# Designing a minibinder for ribosomal protein bL9

The target is large ribosomal subunit protein bL9 from unclassified Candidatus Omnitrophota.

Target sequence: MDIILKTDIDKLGKAGQIKSVKDGFARNYLIPKGLAIEATPMNLKFIELQKERQVKLKEKEKEKAKELAQKLNSRSYTISKKAGAEDKLFGTVTSQDIIDSIKRELPEIDIDKKRVQFDEPIKRLGVYQVPIRLHPDILTRIKVWVVKE

Starting binder: SSPVAARPQALFVRQLERRLRRGGGREAEREARASLRAASIEELRRMIRRLDRRKYRRARAVLLAELRRKERQQ

Predicted starting complex, target first:
Amino acid sequence: MDIILKTDIDKLGKAGQIKSVKDGFARNYLIPKGLAIEATPMNLKFIELQKERQVKLKEKEKEKAKELAQKLNSRSYTISKKAGAEDKLFGTVTSQDIIDSIKRELPEIDIDKKRVQFDEPIKRLGVYQVPIRLHPDILTRIKVWVVKE
Amino acid sequence: SSPVAARPQALFVRQLERRLRRGGGREAEREARASLRAASIEELRRMIRRLDRRKYRRARAVLLAELRRKERQQ
């Protein structure tokens, strides 16, 4: 029976390839496990439509991330922290501090703190560029002014 | 570039002057310049233009030193 692979399978083929396999292997393993479907014209069209949907969703997510990056970069952010001698903070600037500063400037924006990717710990007063990963392909750097409380 | 950014810059300059007034010599000046490393040429020029030269003379010197360094790298 001819089948369309839904995933890469070692020694059989890659996702989207049409393969001829024994009927029992298709009916009792590949198809029930969701690893393949019968290679009918309707199923070929269904697979292609699902691929197109996934590409469009990924592109839409990337475009949303670009728009968010532009909004974030239109502002500078201020974080007030207690500091001692030589402008040294008593701790570090946290990811939550970054998110809180963004929320004050742009209340409609909600960013997971896990997206904040410090190059180095911020332990002193100063101005910094803080990386934020908005999408696998979109890294933006926001300008943050760390001032004494 | 943002009008809202002017407030943190003014606060930063005031705090920088206060720290430099307490002393610390060349190391304090070096640390103060490092704290401005991410500031743009335009931000440095704006801060220098807006500050009171008599009130913030120490901060002004550090800002000018960092501005000159960045301009040499252009």

Every structure and every verdict on binding here comes from prediction, not measurement.

## Design 1

Problem: How does the starting binder respond to F12L in helix 1 and Q73L in helix 4?

Solution: The pair is predicted to strengthen binding greatly and becomes the baseline. The smaller L12 keeps phenylalanine's contacts with target G126 and W145 but leaves V147. Binder Q15 gains target L125, while binder R19 loses its salt bridge to target D87. Position 73 has no lasting contact before or after, so F12L is the likelier cause.

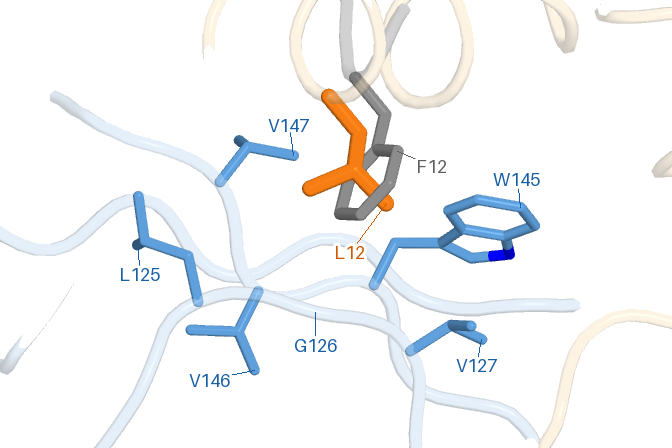
F12L beside target G126, W145 and V147, with the old side chain gray, the new one orange and target residues blue. Here and below, any dashes link polar atoms that lie close in one sampled model; only those that persist from model to model count as bonds in the text.

## Design 2

Problem: What follows from L11I and R19Q, both in helix 1?

Solution: They are predicted to be highly damaging, and the baseline stands. Position 11 still meets target V147. Unlike arginine, Q19 reaches only D87 of the target's acidic E86 and D87, and losing a positive charge there may be costly.

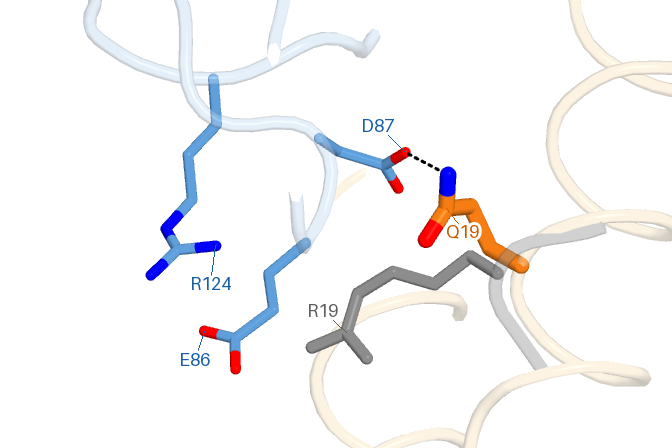
R19Q near target E86, D87 and R124.

## Design 3

Problem: How do R19D in helix 1 and the loop substitution A39S fare?

Solution: They are predicted to weaken binding sharply and are dropped. No reliable pose emerges. Aspartate may be repelled by target E86 and D87, where arginine rests, though replacing an alanine that grazes target V127 and K143 could also matter.

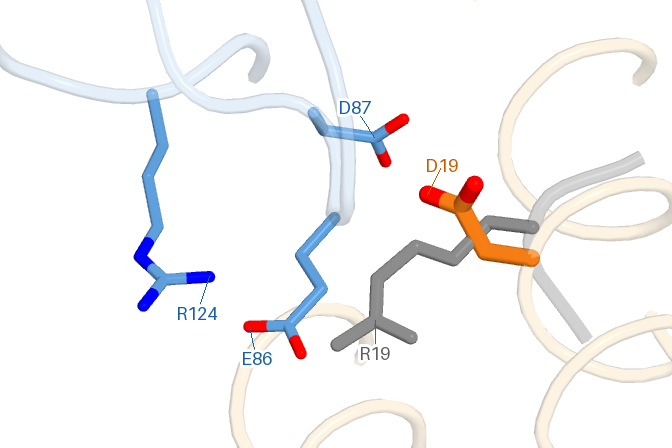
R19D laid onto the baseline pose, near target E86, D87 and R124.

## Design 4

Problem: What happens with A39Y in the loop and E43D in helix 3?

Solution: The combination is predicted to be strongly deleterious and is set aside. The binder's placement becomes uncertain. Tyrosine may crowd target V127 and K143, while aspartate shortens the side chain that forms a salt bridge with K143 in the baseline.

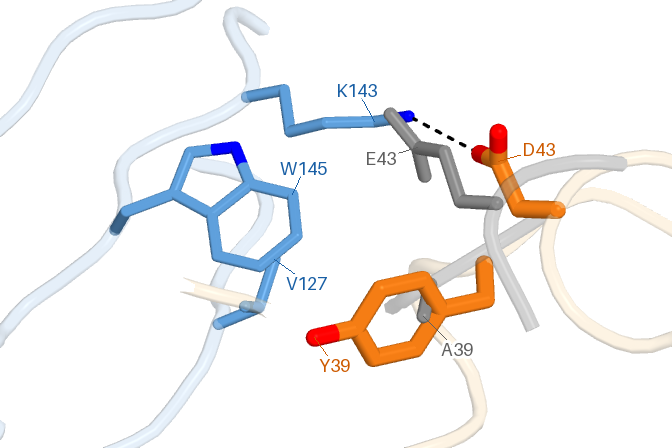
A39Y and E43D beside target V127, K143 and W145.

## Design 5

Problem: What do L12M in helix 1 and S35R in helix 2 do?

Solution: Binding is predicted to weaken, so neither is kept. M12 retains target G126 and W145. R35 preserves the backbone hydrogen bond to target V127 and adds one to the E86 backbone, but brings positive charge near target R124. Binder E31 loses its salt bridge with that arginine, perhaps outweighing the gain.

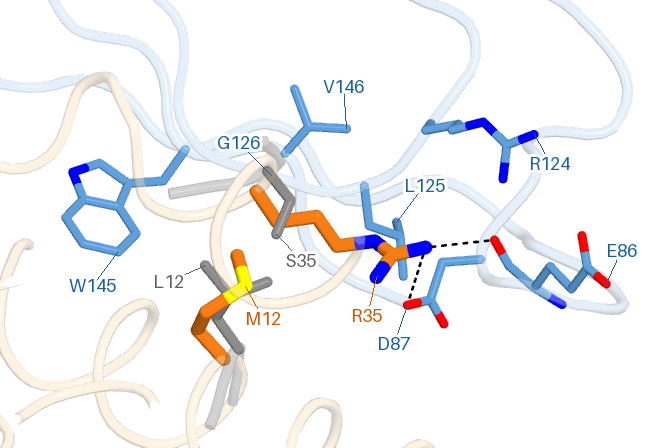
S35R and L12M among target E86, R124, G126 and W145.

## Design 6

Problem: What is the effect of P8Y in helix 1 with M47I in helix 3?

Solution: It is predicted to be severely damaging, leaving the baseline unchanged. Both original residues lie against target W145. A bulky tyrosine or branched isoleucine might spoil the fit around that ring, but there is no dependable pose to check.

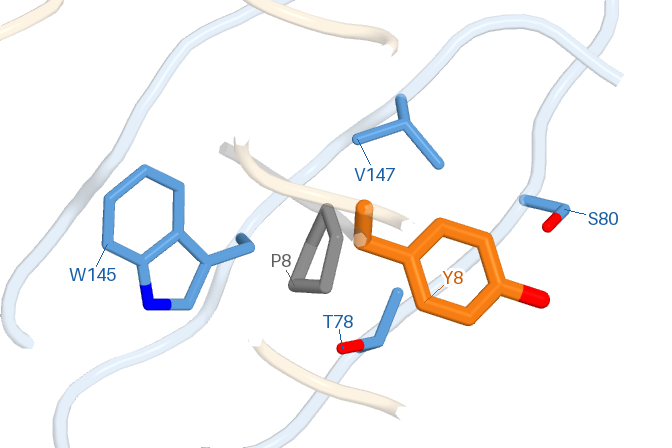
P8Y near target T78, S80, W145 and V147.

## Design 7

Problem: How do the helix 1 substitutions L11F and R18Q compare with the baseline?

Solution: They are predicted to weaken binding greatly and are discarded. F11 touches target V147 as leucine does, and Q18 removes a positive charge near target K148. These contacts do not explain the loss.

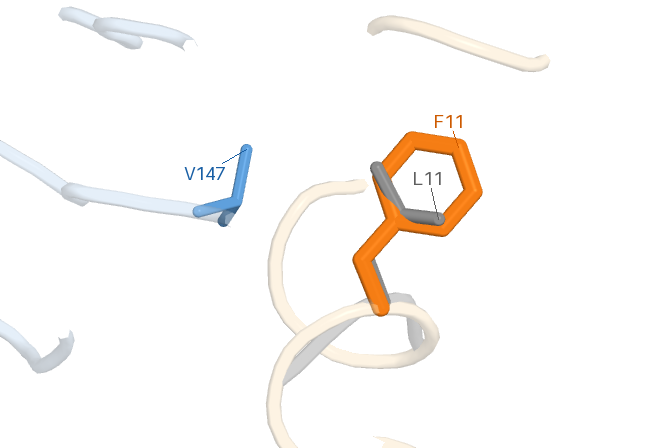
L11F beside target V147.

## Design 8

Problem: What comes of Q15H and R19K in helix 1?

Solution: The pair is predicted to be neutral, and the baseline stays. H15 keeps target L125 and trades K148 for D87. K19 forms salt bridges with target E86 and D87, but binder E31 now sits near the like-charged D87, so gains and costs may cancel.

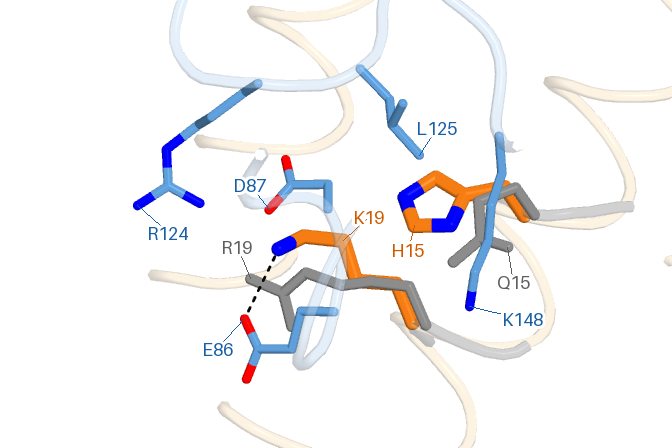
Q15H and R19K among target E86, D87, L125 and K148.

## Design 9

Problem: What if L11I in helix 1 accompanies A39L in the loop?

Solution: This is predicted to be highly deleterious and is not adopted. I11 keeps target V147, and L39 presses on target V127 and W145, where alanine only skims V127 and K143. Binder L12 loses target G126 and binder E43 loses target W145, suggesting that the added bulk disturbs packing. L11I may share the blame.

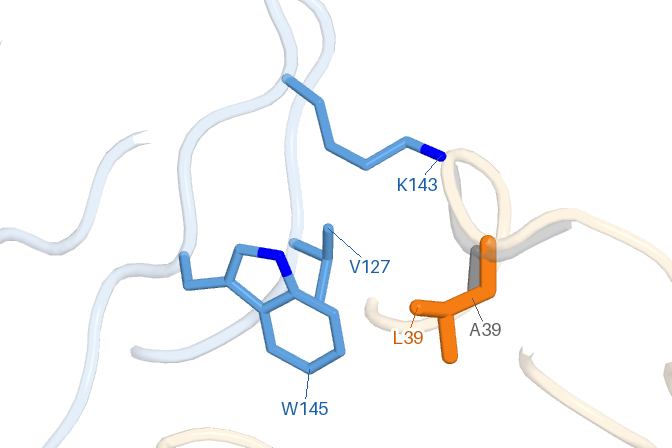
A39L beside target V127, K143 and W145.

## Design 10

Problem: How does the binder take Q9A in helix 1 and A39V in the loop?

Solution: Binding is predicted to weaken drastically, and both are dropped. The complex has no trustworthy arrangement. Q9A trims a side chain resting on target W145, while valine adds branching near target V127 and K143; either could be responsible.

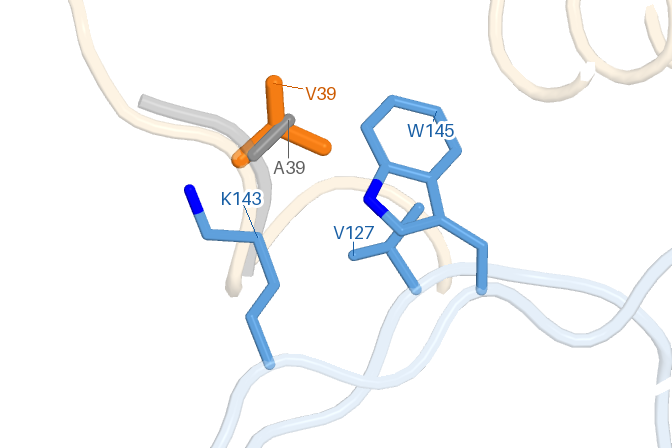
A39V near target V127, K143 and W145.

## Design 11

Problem: What results from Q9I with R19K, both in helix 1?

Solution: Together they are predicted to be very damaging, so the baseline holds. The binder cannot be placed reliably. Lysine near target E86 and D87 appears tolerated in design 8, so suspicion falls on isoleucine replacing the glutamine against target W145.

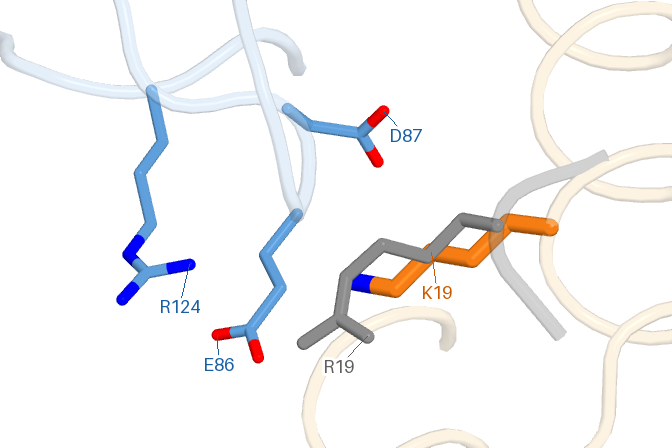
R19K near target E86, D87 and R124.

## Design 12

Problem: What do S1P at the N-terminus and L12E in helix 1 bring?

Solution: They are predicted to be strongly deleterious and are rejected. No convincing pose is found. Binder S1 has no stable contact, so the likelier cause is a charge replacing the nonpolar leucine against target G126 and W145.

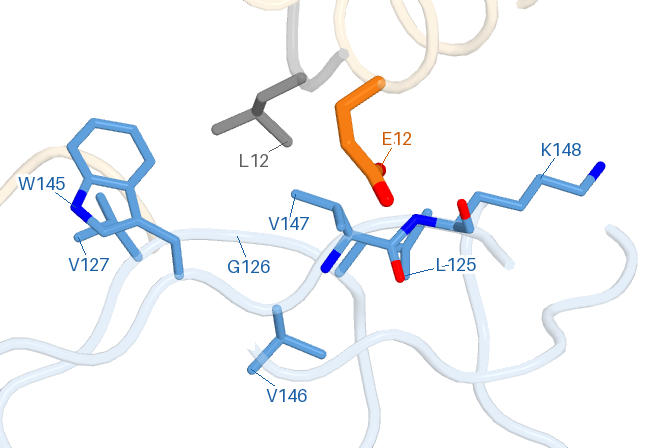
L12E laid onto the baseline pose, near target L125, G126 and W145.

## Design 13

Problem: How do the helix 1 neighbors P8W and Q9M perform?

Solution: They are predicted to weaken binding severely and go no further. Both replace residues that touch target W145. Tryptophan may be too large for proline's place, although the uncertain pose leaves this open.

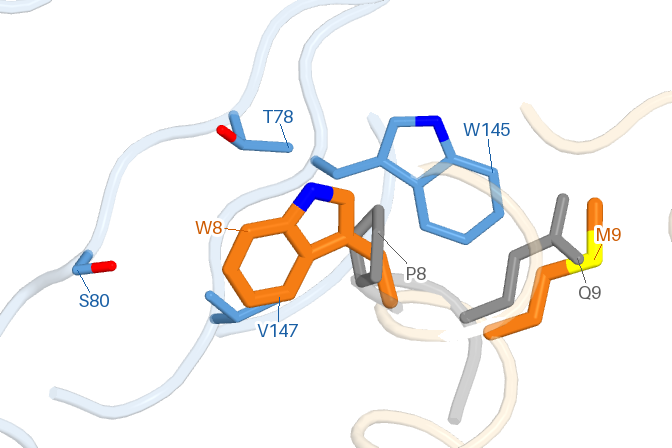
P8W and Q9M near target T78, S80, W145 and V147.

## Design 14

Problem: What happens when the loop carries A38M and S40W?

Solution: The change is predicted to be deleterious and is not retained. M38 adds target Q129 to alanine's V127 and Y128 but loses the backbone hydrogen bond to K143. W40 gives up serine's faint contact with target K143. The binder shifts, gaining some contacts while its P8 leaves target W145 and its L11 leaves target V147, plausibly a poor trade.

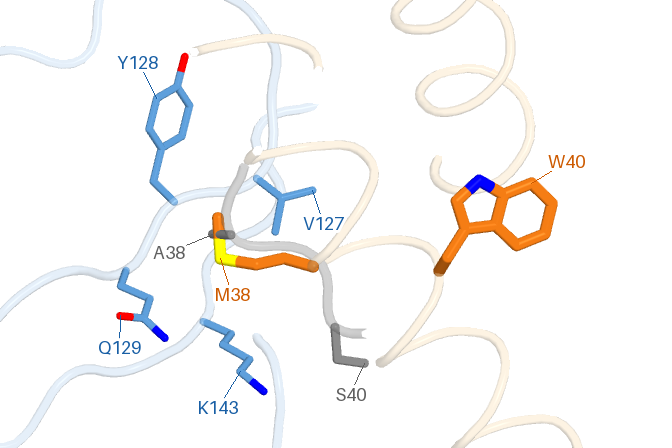
A38M and S40W beside target V127, Y128, Q129 and K143.

## Design 15

Problem: What is expected from L12M and Q15M in helix 1?

Solution: The two are predicted to be damaging, and the baseline remains. M12 keeps target G126 and W145, while M15 holds target L125 and swaps K148 for V147. The contacts offer no clear cause, though design 5 shares L12M.

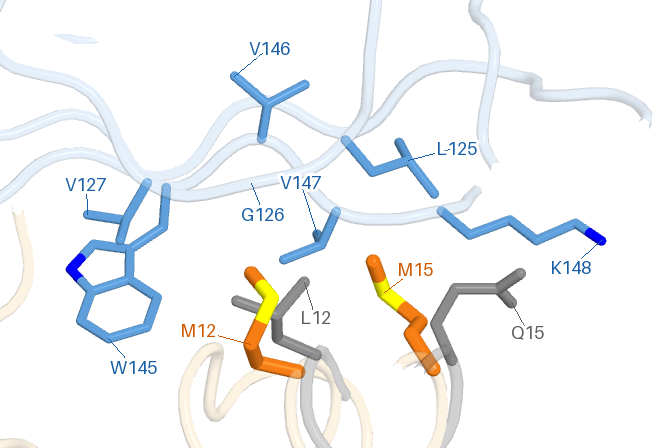
L12M and Q15M among target L125, G126, W145, V147 and K148.

## Design 16

Problem: How do Q15S in helix 1 and E43D in helix 3 fare?

Solution: They are predicted to be beneficial and form the new baseline. S15 only brushes target D87, L125 and K148, whereas glutamine leans on the latter two. Binder L12 now reaches target L125, perhaps using the freed space. D43 keeps the salt bridge to target K143 and contact with W145, although binder A38 loses its hydrogen bond to that lysine. Neither substitution can be credited alone.

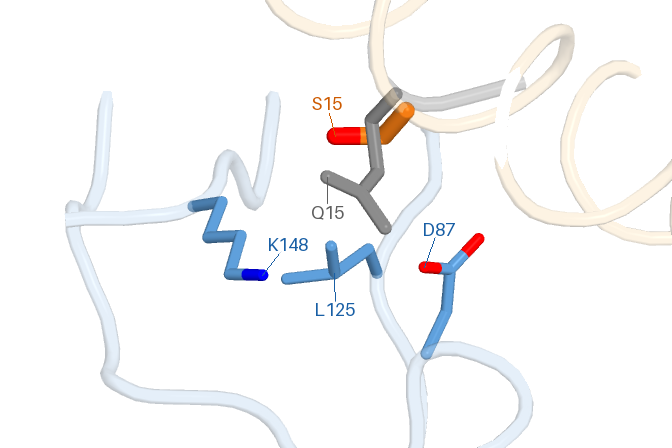
Q15S near target D87, L125 and K148.

## Design 17

Problem: What follows from Q9F and R19F in helix 1?

Solution: This pair is predicted to be highly damaging and is dropped. No credible pose results. Phenylalanine cannot replace arginine's salt bridge to target D87, and a rigid ring at binder position 9 may fit target W145 less well than glutamine.

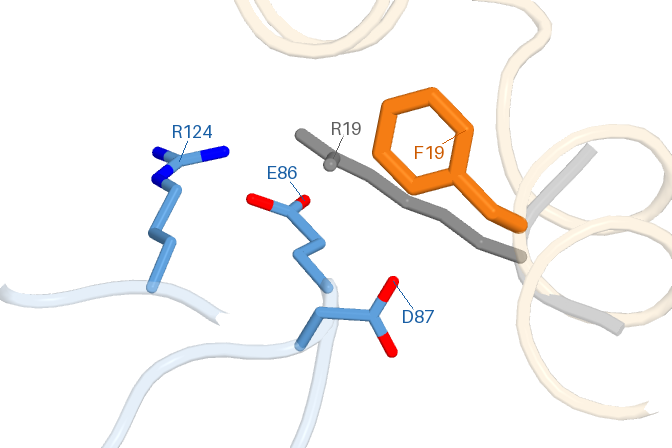
R19F laid onto the baseline pose, near target E86, D87 and R124.

## What the target wants

The best design carries F12L, Q15S, E43D and Q73L and is predicted to bind far better than the start.

Final binder: SSPVAARPQALLVRSLERRLRRGGGREAEREARASLRAASIEDLRRMIRRLDRRKYRRARAVLLAELRRKERLQ

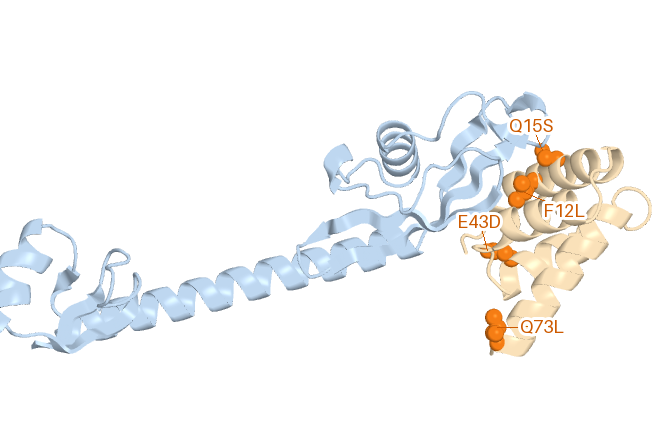
The final complex, with the target pale blue, the binder pale orange and side chains that differ from the start as orange spheres.

The predictions favor surrounding target W145 with binder P8, Q9, L12 and M47, and placing binder L11 on target V147. Leucine fares best at binder position 12, alongside a small serine at 15. Binder S35 pairs its backbone with target V127, and binder A38 rests on target V127 and Y128.

They also favor complementary charges: a positive binder residue 19 near target E86 and D87, and acidic binder residues 31 and 43 facing target R124 and K143, respectively.

They disfavor bulk at binder positions 8 and 38–40, replacing Q9 or L11, a negative charge at 12, and removing the positive charge at 19. Because every substitution comes paired with another, these preferences remain inferences.